The target is the ascorbate-specific PTS system EIIA component from Atopobiaceae.

Target sequence: MLLSQLYELRHYNLVDGPLTWRDALREGIKPLVADGSVEEVYADCLIRNVEKHGPYIVLIPGVAMPHAVEGAVGTNREAISFMRVKQPVHFGAKDDPDTTAQIFFTLSDVDAASHLTNMQHLAAVMSNEEVVEKLSKIESPEELLEIDKLVGDE

Starting minibinder: MSRKVKTPVEIILRYVANGGATPEDLDRLTKGDLEKLERLLKGAIERFKEEIERAESPVERKRLKEKLEEYEKRLEEVRRRQ

This is the structural model for those sequences.
């Protein structure tokens, strides 16, 4: 459900890297900038949040959920975008899996209710190890439709 | 076959979304997991506070304040485990 919606909205990008973590945050919002869901300045907000608070956005090894915890600017509508970076992005030491990600689910939210709904959808995706593994190896956007079949109905 | 036990990320995200984690679920979280959960709850609380400030309807403002109270209680529960 979520992954198919991202496919239909074109809220995805597949990137090879290597990227610094700052460049990954900028790259991850590009599909949302393209349709006006966010402004480019939102990446500056995400970067400031990580600089201030550390890489709290890496929720499990390999997967980050960029979002602002304070000072959000440039969020015009509720949206999620998926990015896969082929070469792992390091927020800290290269051998620290707790600060490394290949998968990014970038959130833009305009109210608390939509923010909470998105977290519920992401819980189903991020808790499925097979789905996470397949997303890290994705090579074409059409695979999002097939991988979504593995998530199960909520 | 039995169902899988909830993963830490599932517990974190469901608790923020709807408070659906049991005390047993929360007790399984590491210190690092609880710190991530705390930050997500603080983000949600900040969103409710901003939304309350701009709410135009007394009914909407009251509902938002009730939600804010729920989230402040969830944050307190997480902090007690730290």
């Amino acid at each position: 459900m979520l992954l198919s919606q991202l496919y239909e909205l074109r809220h995805y990008n597949l990137v090879d890297g290597p990227l610094t973590w700052r460049d990954a945050l900028r790259e991850g919002i590009k599909p949302l900038v393209a349709d006006g869901s966010v402004e480019e300045v939102y990446a500056d907000c995400l970067i400031r949040n990580v600089e201030k608070h550390g890489p709290y956005i890496v929720l499990i090894p390999g997967v980050a959920m960029p979002h602002a915890v304070e000072g959000a600017v440039g969020t015009n509508r509720e949206a999620i975008s998926f990015m896969r970076v082929k070469q792992p992005v390091h927020f800290g030491a290269k051998d620290d899996p707790d600060t490394t990600a290949q998968i990014f689910f970038t959130l833009s939210d305009v109210d608390a209710a939509s923010h909470l709904t998105n977290m519920q959808h992401l819980a189903a995706v991020m808790s499925n190890e097979e789905v996470v593994e397949k997303l890290s190896k994705i090579e074409s956007p059409e695979e999002l439709l097939e991988i979504d079949k593995l998530v199960g109905d909520e | 076959m039995s169902r899988k036990v909830k993963t830490p990320v599932e517990i974190i995200l469901r608790y923020v979304a709807n408070g659906g984690a049991t005390p047993e679920d929360l007790d399984r979280l590491t210190k690092g997991d609880l710190e991530k959960l705390e930050r997500l709850l603080k983000g949600a609380i900040e969103r409710f506070k901003e939304e309350i400030e701009r709410a135009e309807s007394p009914v909407e403002r009251k509902r938002l304040k009730e939600k804010l109270e729920e989230y402040e209680k969830r944050l307190e529960e997480v902090r007690r485990r730290q």

Every structure and binding effect described here comes from computation, not measurement.

How does predicted affinity change with Y71Q? It rises. Tyr71, in the binder's fourth helix, rests against the target's Leu116, which the smaller glutamine only grazes. Meanwhile, binder Ala17 reaches Leu116, and the backbone of binder Gly19 gains a hydrogen bond to the target's Gln120. Removing the bulky ring may let the first helix and its following loop settle closer. This mutant becomes the working design.

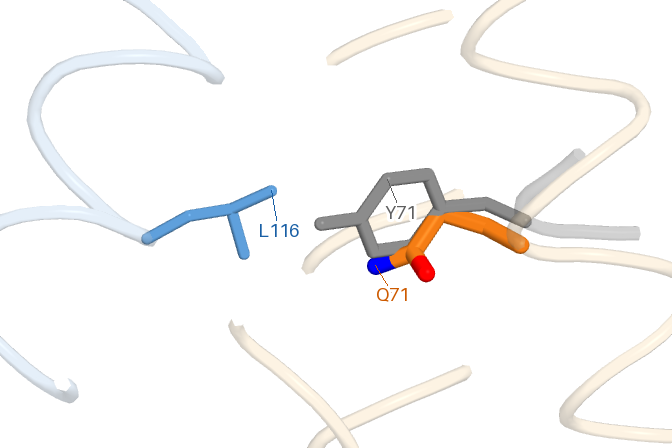
Y71Q beside the target's Leu116, with the old side chain gray, the new one orange and target residues blue. Dashes in these pictures mark polar contacts in a single prediction; the description keeps to bonds found in a majority of the models.

Would I regret ordering V9I? Probably, since predicted binding gets worse. In the binder's first helix, valine and isoleucine both contact the target's Leu59, Ile60, Met126 and Ser127. The extra carbon finds no new partner, and distant binder Arg54 loses its hydrogen bond to the backbone of target Val110. This largely hydrophobic patch may already be well filled, so Val9 stays.

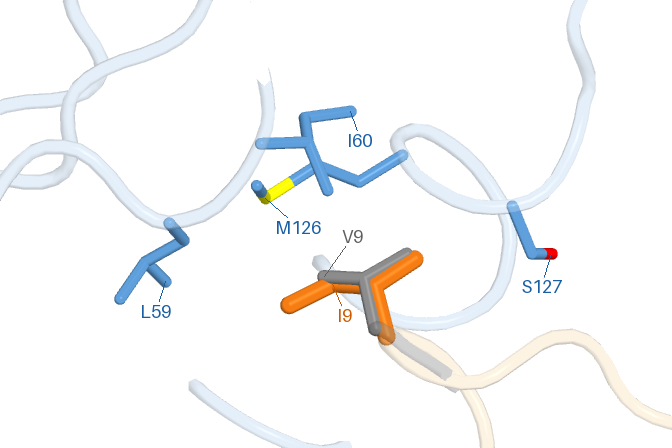
V9I with the target's Leu59, Ile60, Met126 and Ser127.

What would you expect from L13M+G19W+G43L? Expect much weaker binding. In the first helix, Met13 keeps leucine's contacts with the target's Leu59, Met65, Met119, Leu122 and Ala123 and adds Met126. Trp19 leans on target Gln120 without glycine's backbone hydrogen bond, and Leu43, in the third helix, presses against target His67 and Val69. The binder shifts, and its Arg14, Val16 and Ala17 lose contacts. Added bulk may be prying it away, but no single mutation can be blamed.

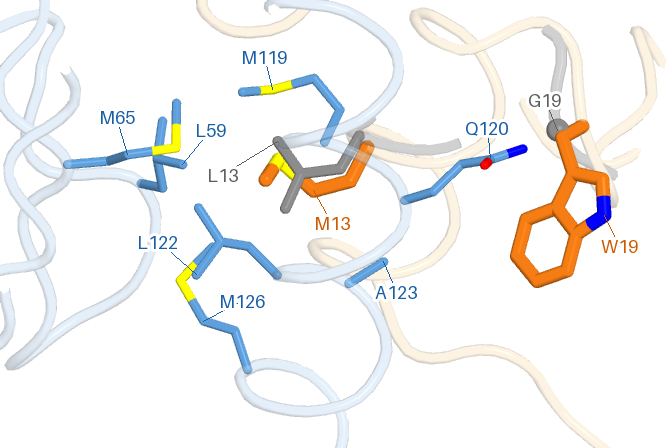
L13M and G19W with the target's Leu59, Met65, Met119, Gln120, Leu122, Ala123 and Met126.

Is V16L a gain or a loss for binding, in your view? Seemingly a large loss, as modelled. Val16, in the binder's first helix, touches the target's Met119, and leucine reaches Leu116 as well. However, binder Leu13 loses Met119, and Gly19 loses its hydrogen bond to target Gln120. The longer side chain appears to gain its contact at its neighbors' expense.

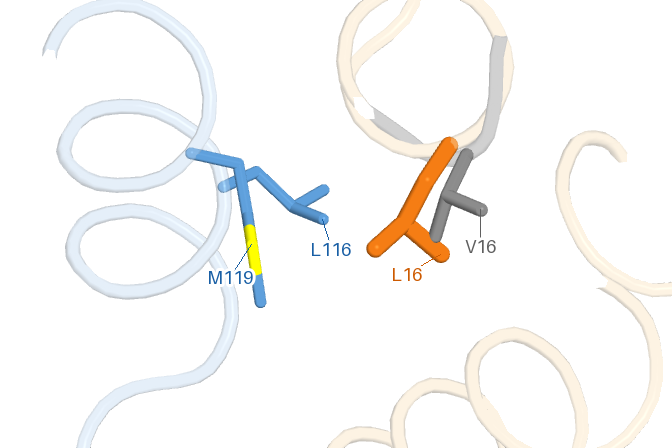
V16L with the target's Leu116 and Met119.

Does T7I+G19V+F48Y strengthen binding? No, predicted binding gets far weaker, and the mutant has no reliable placement on the target. In the working design, loop residue Thr7 brushes target Ser127, Gly19 bonds to target Gln120, and third-helix Phe48 lies against target Ala112 and Leu116. Valine could restrict the loop and tyrosine could bury a hydroxyl, but neither idea can be checked without a trustworthy structure.

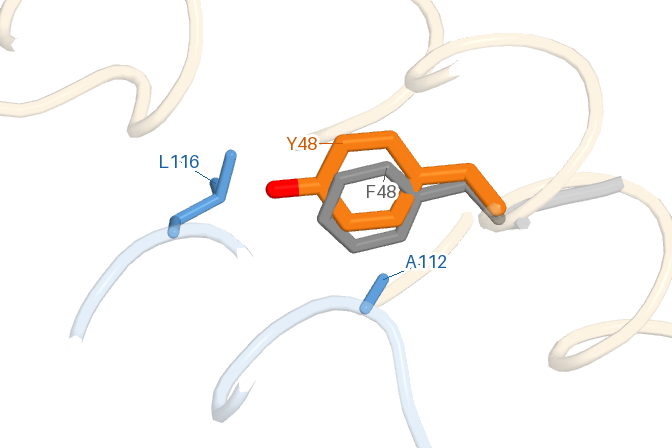
F48Y, overlaid on the working design's pose, with the target's Ala112 and Leu116.

What happens to predicted affinity with L13K+R14K+R47E? It falls steeply, and the binder's position becomes uncertain. Lys13 puts a charge where leucine fills a hydrophobic patch, while Lys14 replaces an arginine touching target Ala123. Glu47 reverses the charge of a third-helix arginine that forms a salt bridge with target Asp109. Burying a charge and bringing two acids together are both plausible costs, though this mutant cannot separate them.

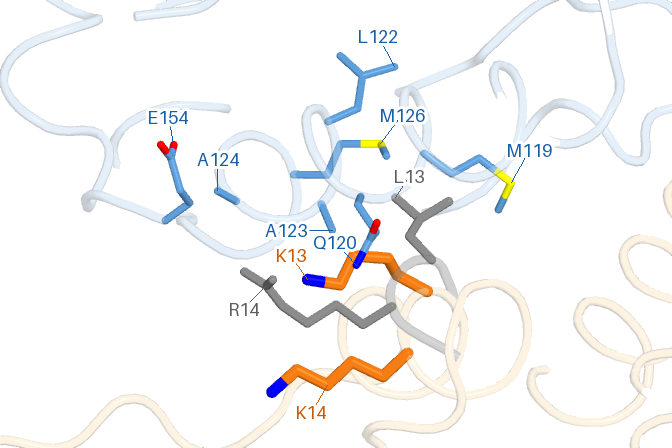
L13K and R14K with the target's Met119, Gln120, Leu122, Ala123, Ala124, Met126 and Glu154.

Is K36E an order I'd regret? Probably, as modelled binding weakens. Lys36, in the binder's third helix, hydrogen-bonds to the backbone of the target's Val58 and Leu59. Glutamate cannot donate such bonds to backbone carbonyls. The binder adopts a different pose, with Glu36 against target Leu116, suggesting that lysine helps fix its orientation.

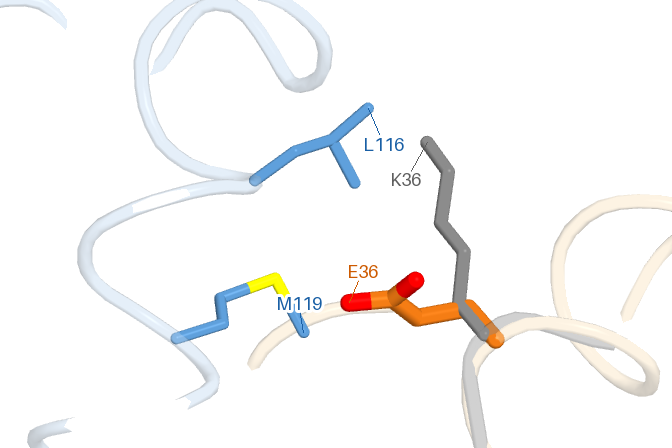
K36E, with the earlier binder overlaid on the mutant's pose, near the target's Leu116 and Met119.

What should we expect if A17V+G43A+E51P is tested against the target? Much weaker binding is likely, and no dependable pose emerges. Binder Ala17 sits against target Leu116 and Gln120, Gly43 skims target Val69, and Glu51 hydrogen-bonds to the backbone of target Ala112. The first two mutations add bulk at close quarters, while proline removes that bond and may distort the third helix. Any of these could contribute.

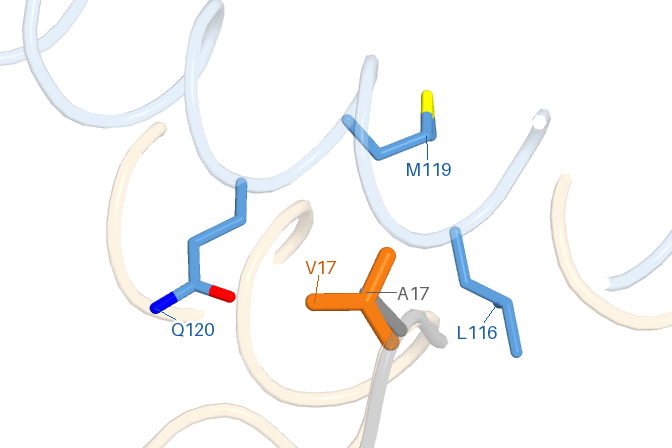
A17V with the target's Leu116, Met119 and Gln120.

Would you call V16R+E46D+F48L a gain or a loss? A large predicted loss. Arg16 still touches target Met119, but brings a charge to a hydrophobic spot. Asp46, in the third helix, lies near the like-charged target Glu70, and Leu48 fails to maintain phenylalanine's contacts with target Ala112 and Leu116. Other contacts rearrange too. The cause is unresolved, although the result agrees with V16L in suggesting that position 16 dislikes longer side chains.

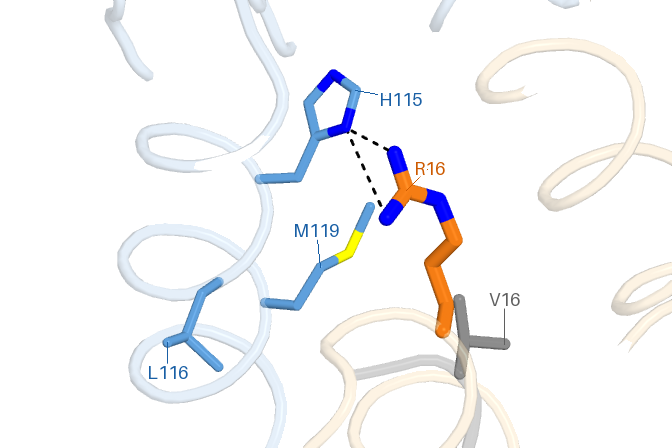
V16R with the target's His115, Leu116 and Met119.

Does K36I tighten the binder's hold on the target? No, the predicted hold is much weaker. Lysine's hydrogen bonds to the target backbone at Val58 and Leu59 disappear, and the binder again takes a different pose, with Ile36 on target Leu116. Since isoleucine is uncharged, the shared problem with K36E seems to be the missing hydrogen-bond donor.

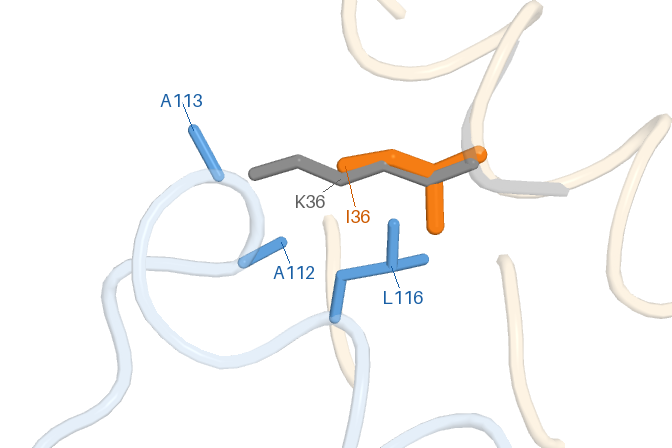
K36I, with the earlier binder overlaid on the mutant's pose, near the target's Ala112, Ala113 and Leu116.

How does predicted affinity respond to R47L? It rises. Binder Arg47 makes a salt bridge with target Asp109 and a hydrogen bond to the backbone of target Ala68. Leucine gives up both, yet nestles against Asp109 and retains the target's Ala112 and His115. Binder Leu40 gains target Met65, while Val16 loses target Met119. Compact nonpolar packing may be worth more here than polar bonds that cost a flexible arginine its surrounding water. R47L joins Y71Q in the working design.

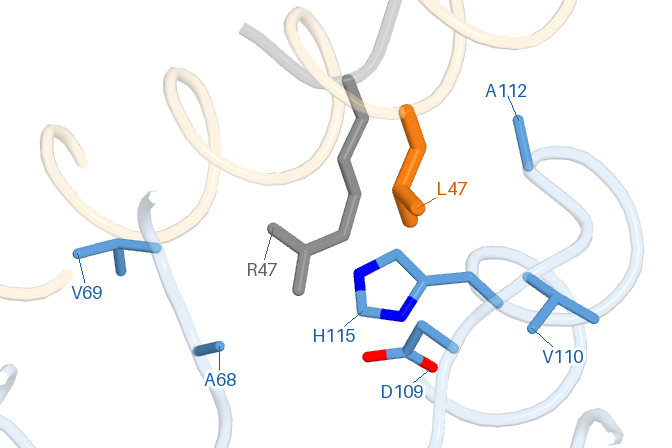
R47L with the target's Ala68, Val69, Asp109, Val110, Ala112 and His115.

Would ordering E51R be a cause for regret? Probably, because predicted binding gets far worse. Binder Glu51 lies close to target Asp111, so reversing its charge looks attractive. But arginine touches target Val110 without forming a salt bridge, and glutamate's hydrogen bond to the Ala112 backbone is lost. Binder Arg54 also loses its bond to Val110. Accepting a hydrogen bond at the start of this target helix seems to outweigh the nearby repulsion.

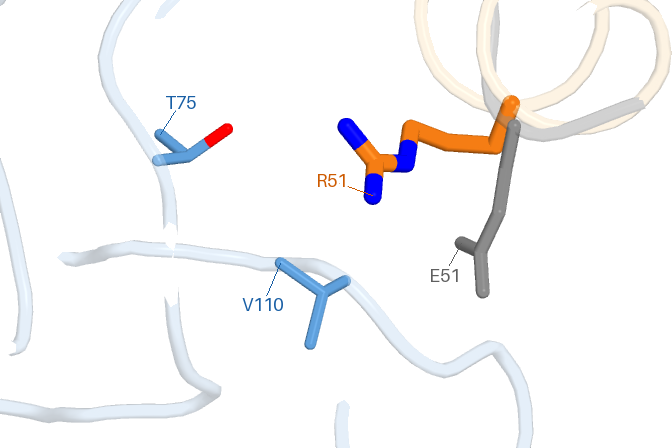
E51R, with the earlier binder overlaid on the mutant's pose, near the target's Thr75 and Val110.

What would you expect of N18S+R39I+K42E? Expect stronger binding, probably. In the third helix, Ile39 gives up arginine's hydrogen bond to target His53, keeps target Tyr56 and adds Val69, both suitable partners for a nonpolar side chain. Loop residue Ser18 grazes target Leu116 where asparagine grazed Gln120, and Glu42 brushes Val69 where lysine had no lasting contact. Binder Val16 regains target Met119, while Leu40 loses Met65. The credit cannot be divided, and all three mutations enter the working design.

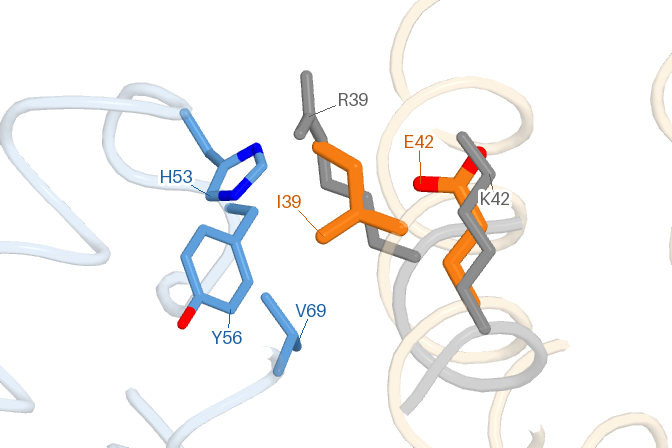
R39I and K42E with the target's His53, Tyr56 and Val69.

Is E42L+L47K+F48H a gain or a loss, would you say? Seemingly a heavy loss in the prediction. Leu42 makes no lasting target contact. Lys47 keeps target Ala112 but loses Asp109 and His115, and His48 keeps Ala112 but loses Leu116. Making these two neighbors polar may thin out the third helix's packing, which fits the result for R47L, though their separate effects are unknown.

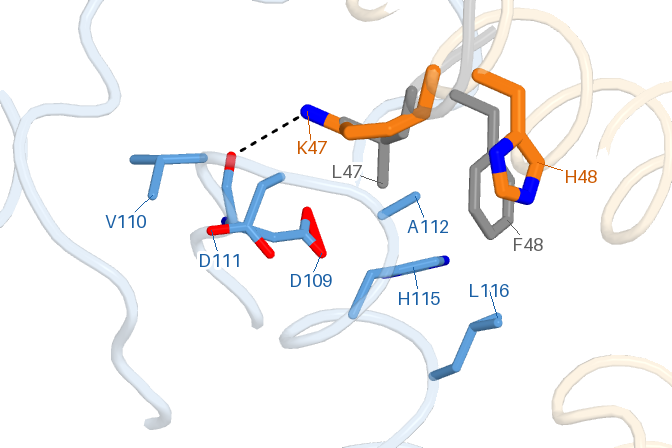
L47K and F48H with the target's Asp109, Val110, Asp111, Ala112, His115 and Leu116.

Does F48W strengthen binding? No, predicted binding stays about the same. Tryptophan keeps phenylalanine's contact with target Ala112 but loses Leu116. That contact therefore seems dispensable, at least with a large aromatic ring in place, which cautions against blaming it for the earlier losses involving position 48. The working design keeps Phe48.

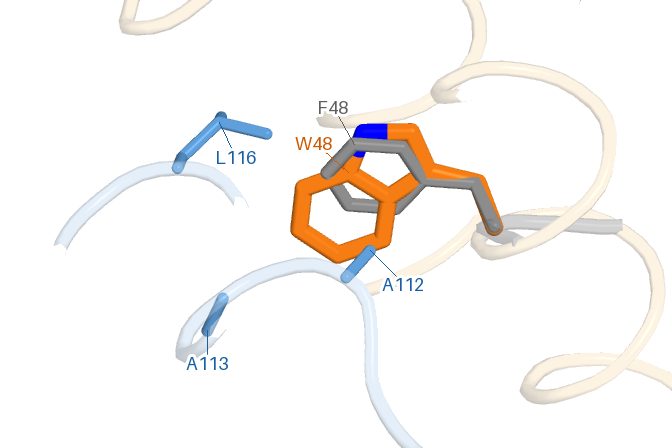
F48W with the target's Ala112, Ala113 and Leu116.

What does R54E do to predicted affinity? It holds about steady. Arg54, in the binder's third helix, hydrogen-bonds to the backbone of target Val110, whereas glutamate makes no persistent contact. This peripheral bond apparently adds little, so its loss alone is unlikely to explain V9I or E51R. Arg54 is retained.

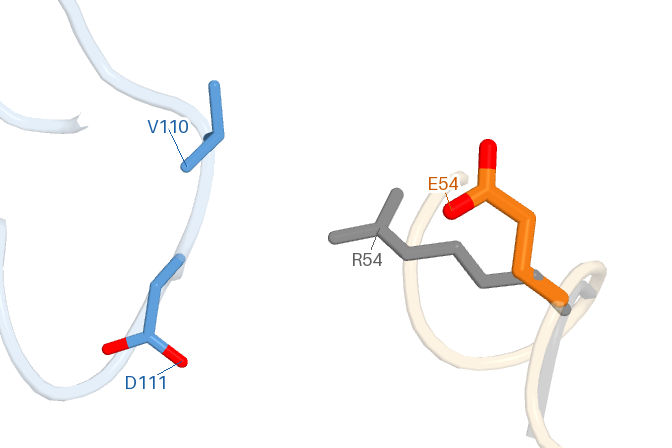
R54E with the target's Val110 and Asp111.

Might I regret ordering K36F? Probably, since computed binding gets worse. Phenylalanine lies against the target's Tyr56 and Leu59 but cannot reproduce lysine's hydrogen bond to the Val58 backbone. Binder Ala17 gains target Met119, while Val9 loses target Ser127. As with glutamate and isoleucine, the new contacts do not seem to repay the missing donor, and Lys36 stays.

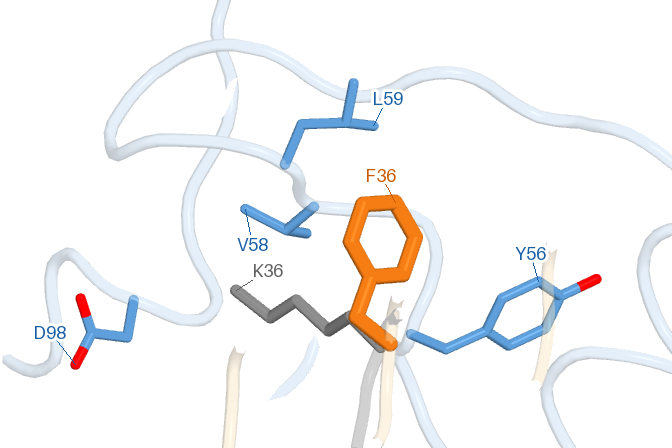
K36F with the target's Tyr56, Val58, Leu59 and Asp98.

What would you expect if E72K were applied to the binder? Expect roughly unchanged binding. Neither glutamate nor lysine at this fourth-helix position keeps in touch with the target, so the charge reversal presumably has little to act on. The mutation is not carried forward.

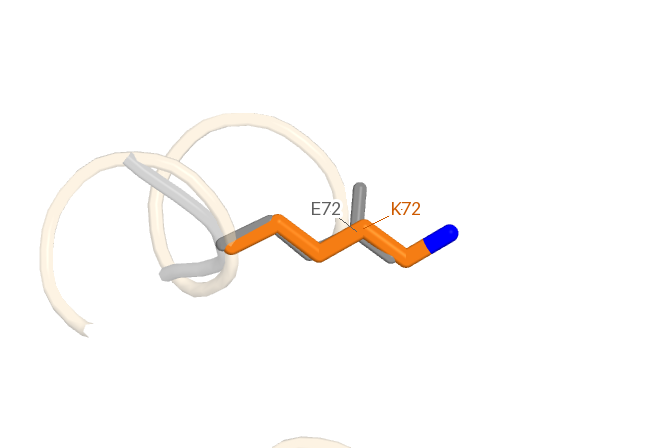
E72K, with no target residue near enough to be drawn.

In your view, is G19L a gain or a loss for binding? A large loss, by prediction. The binder's loop loses its backbone hydrogen bond to target Gln120, and the pose changes, leaving Leu19 only skimming the target's His67, Ala68 and Val69. Glycine allows backbone shapes that other residues resist, and this loop may need one. That would also fit the mutants containing G19W and G19V.

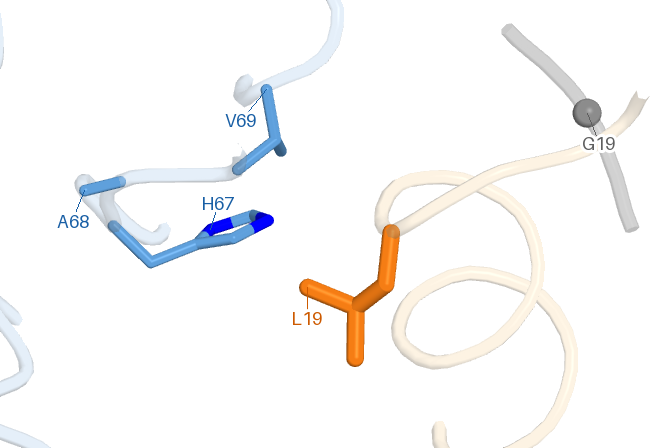
G19L, with the earlier binder overlaid on the mutant's pose, near the target's His67, Ala68 and Val69.

The best design overall carries N18S+R39I+K42E+R47L+Y71Q. It is predicted to bind far better than the starting binder, and its interface is modelled with confidence.

Final sequence: MSRKVKTPVEIILRYVASGGATPEDLDRLTKGDLEKLEILLEGAIELFKEEIERAESPVERKRLKEKLEEQEKRLEEVRRRQ

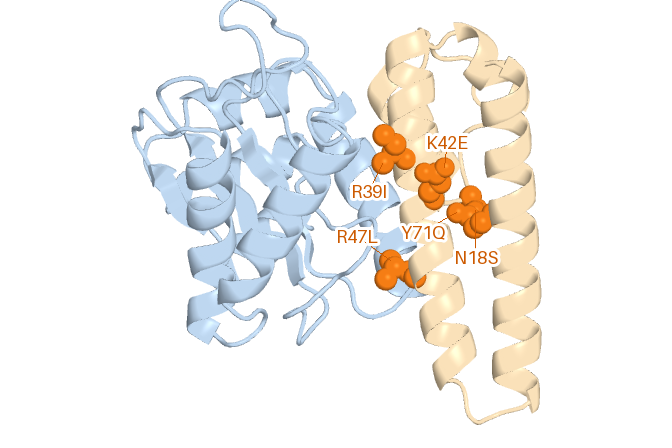
The final complex, with the target pale blue, the binder pale orange and side chains that differ from the start as orange spheres.

For this target, the predictions favor closely fitting hydrophobic side chains on the binder's first helix. Val9, Leu13 and Val16 cover the patch around the target's Leu59, Ile60, Met65, Met119, Leu122 and Met126, with small Ala17 alongside. On the third helix, they favor leucine at 47 against target Ala112 and His115, and phenylalanine or tryptophan at 48. Ile39 appears to suit target Tyr56 and Val69, though it is only tested in combination. Just beside the interface, glutamine at 71 is preferred to tyrosine.

The polar contacts that appear to matter most are binder Lys36 donating to the target's Val58 backbone, Glu51 accepting from its Ala112 backbone, and the Gly19 backbone bonding to its Gln120. Binder positions 54 and 72 tolerate charge reversal. The predictions argue against enlarging positions 9, 16 or 19, replacing Lys36 with an acidic or hydrophobic residue, and trading Glu51's hydrogen bond for a seemingly better charge match.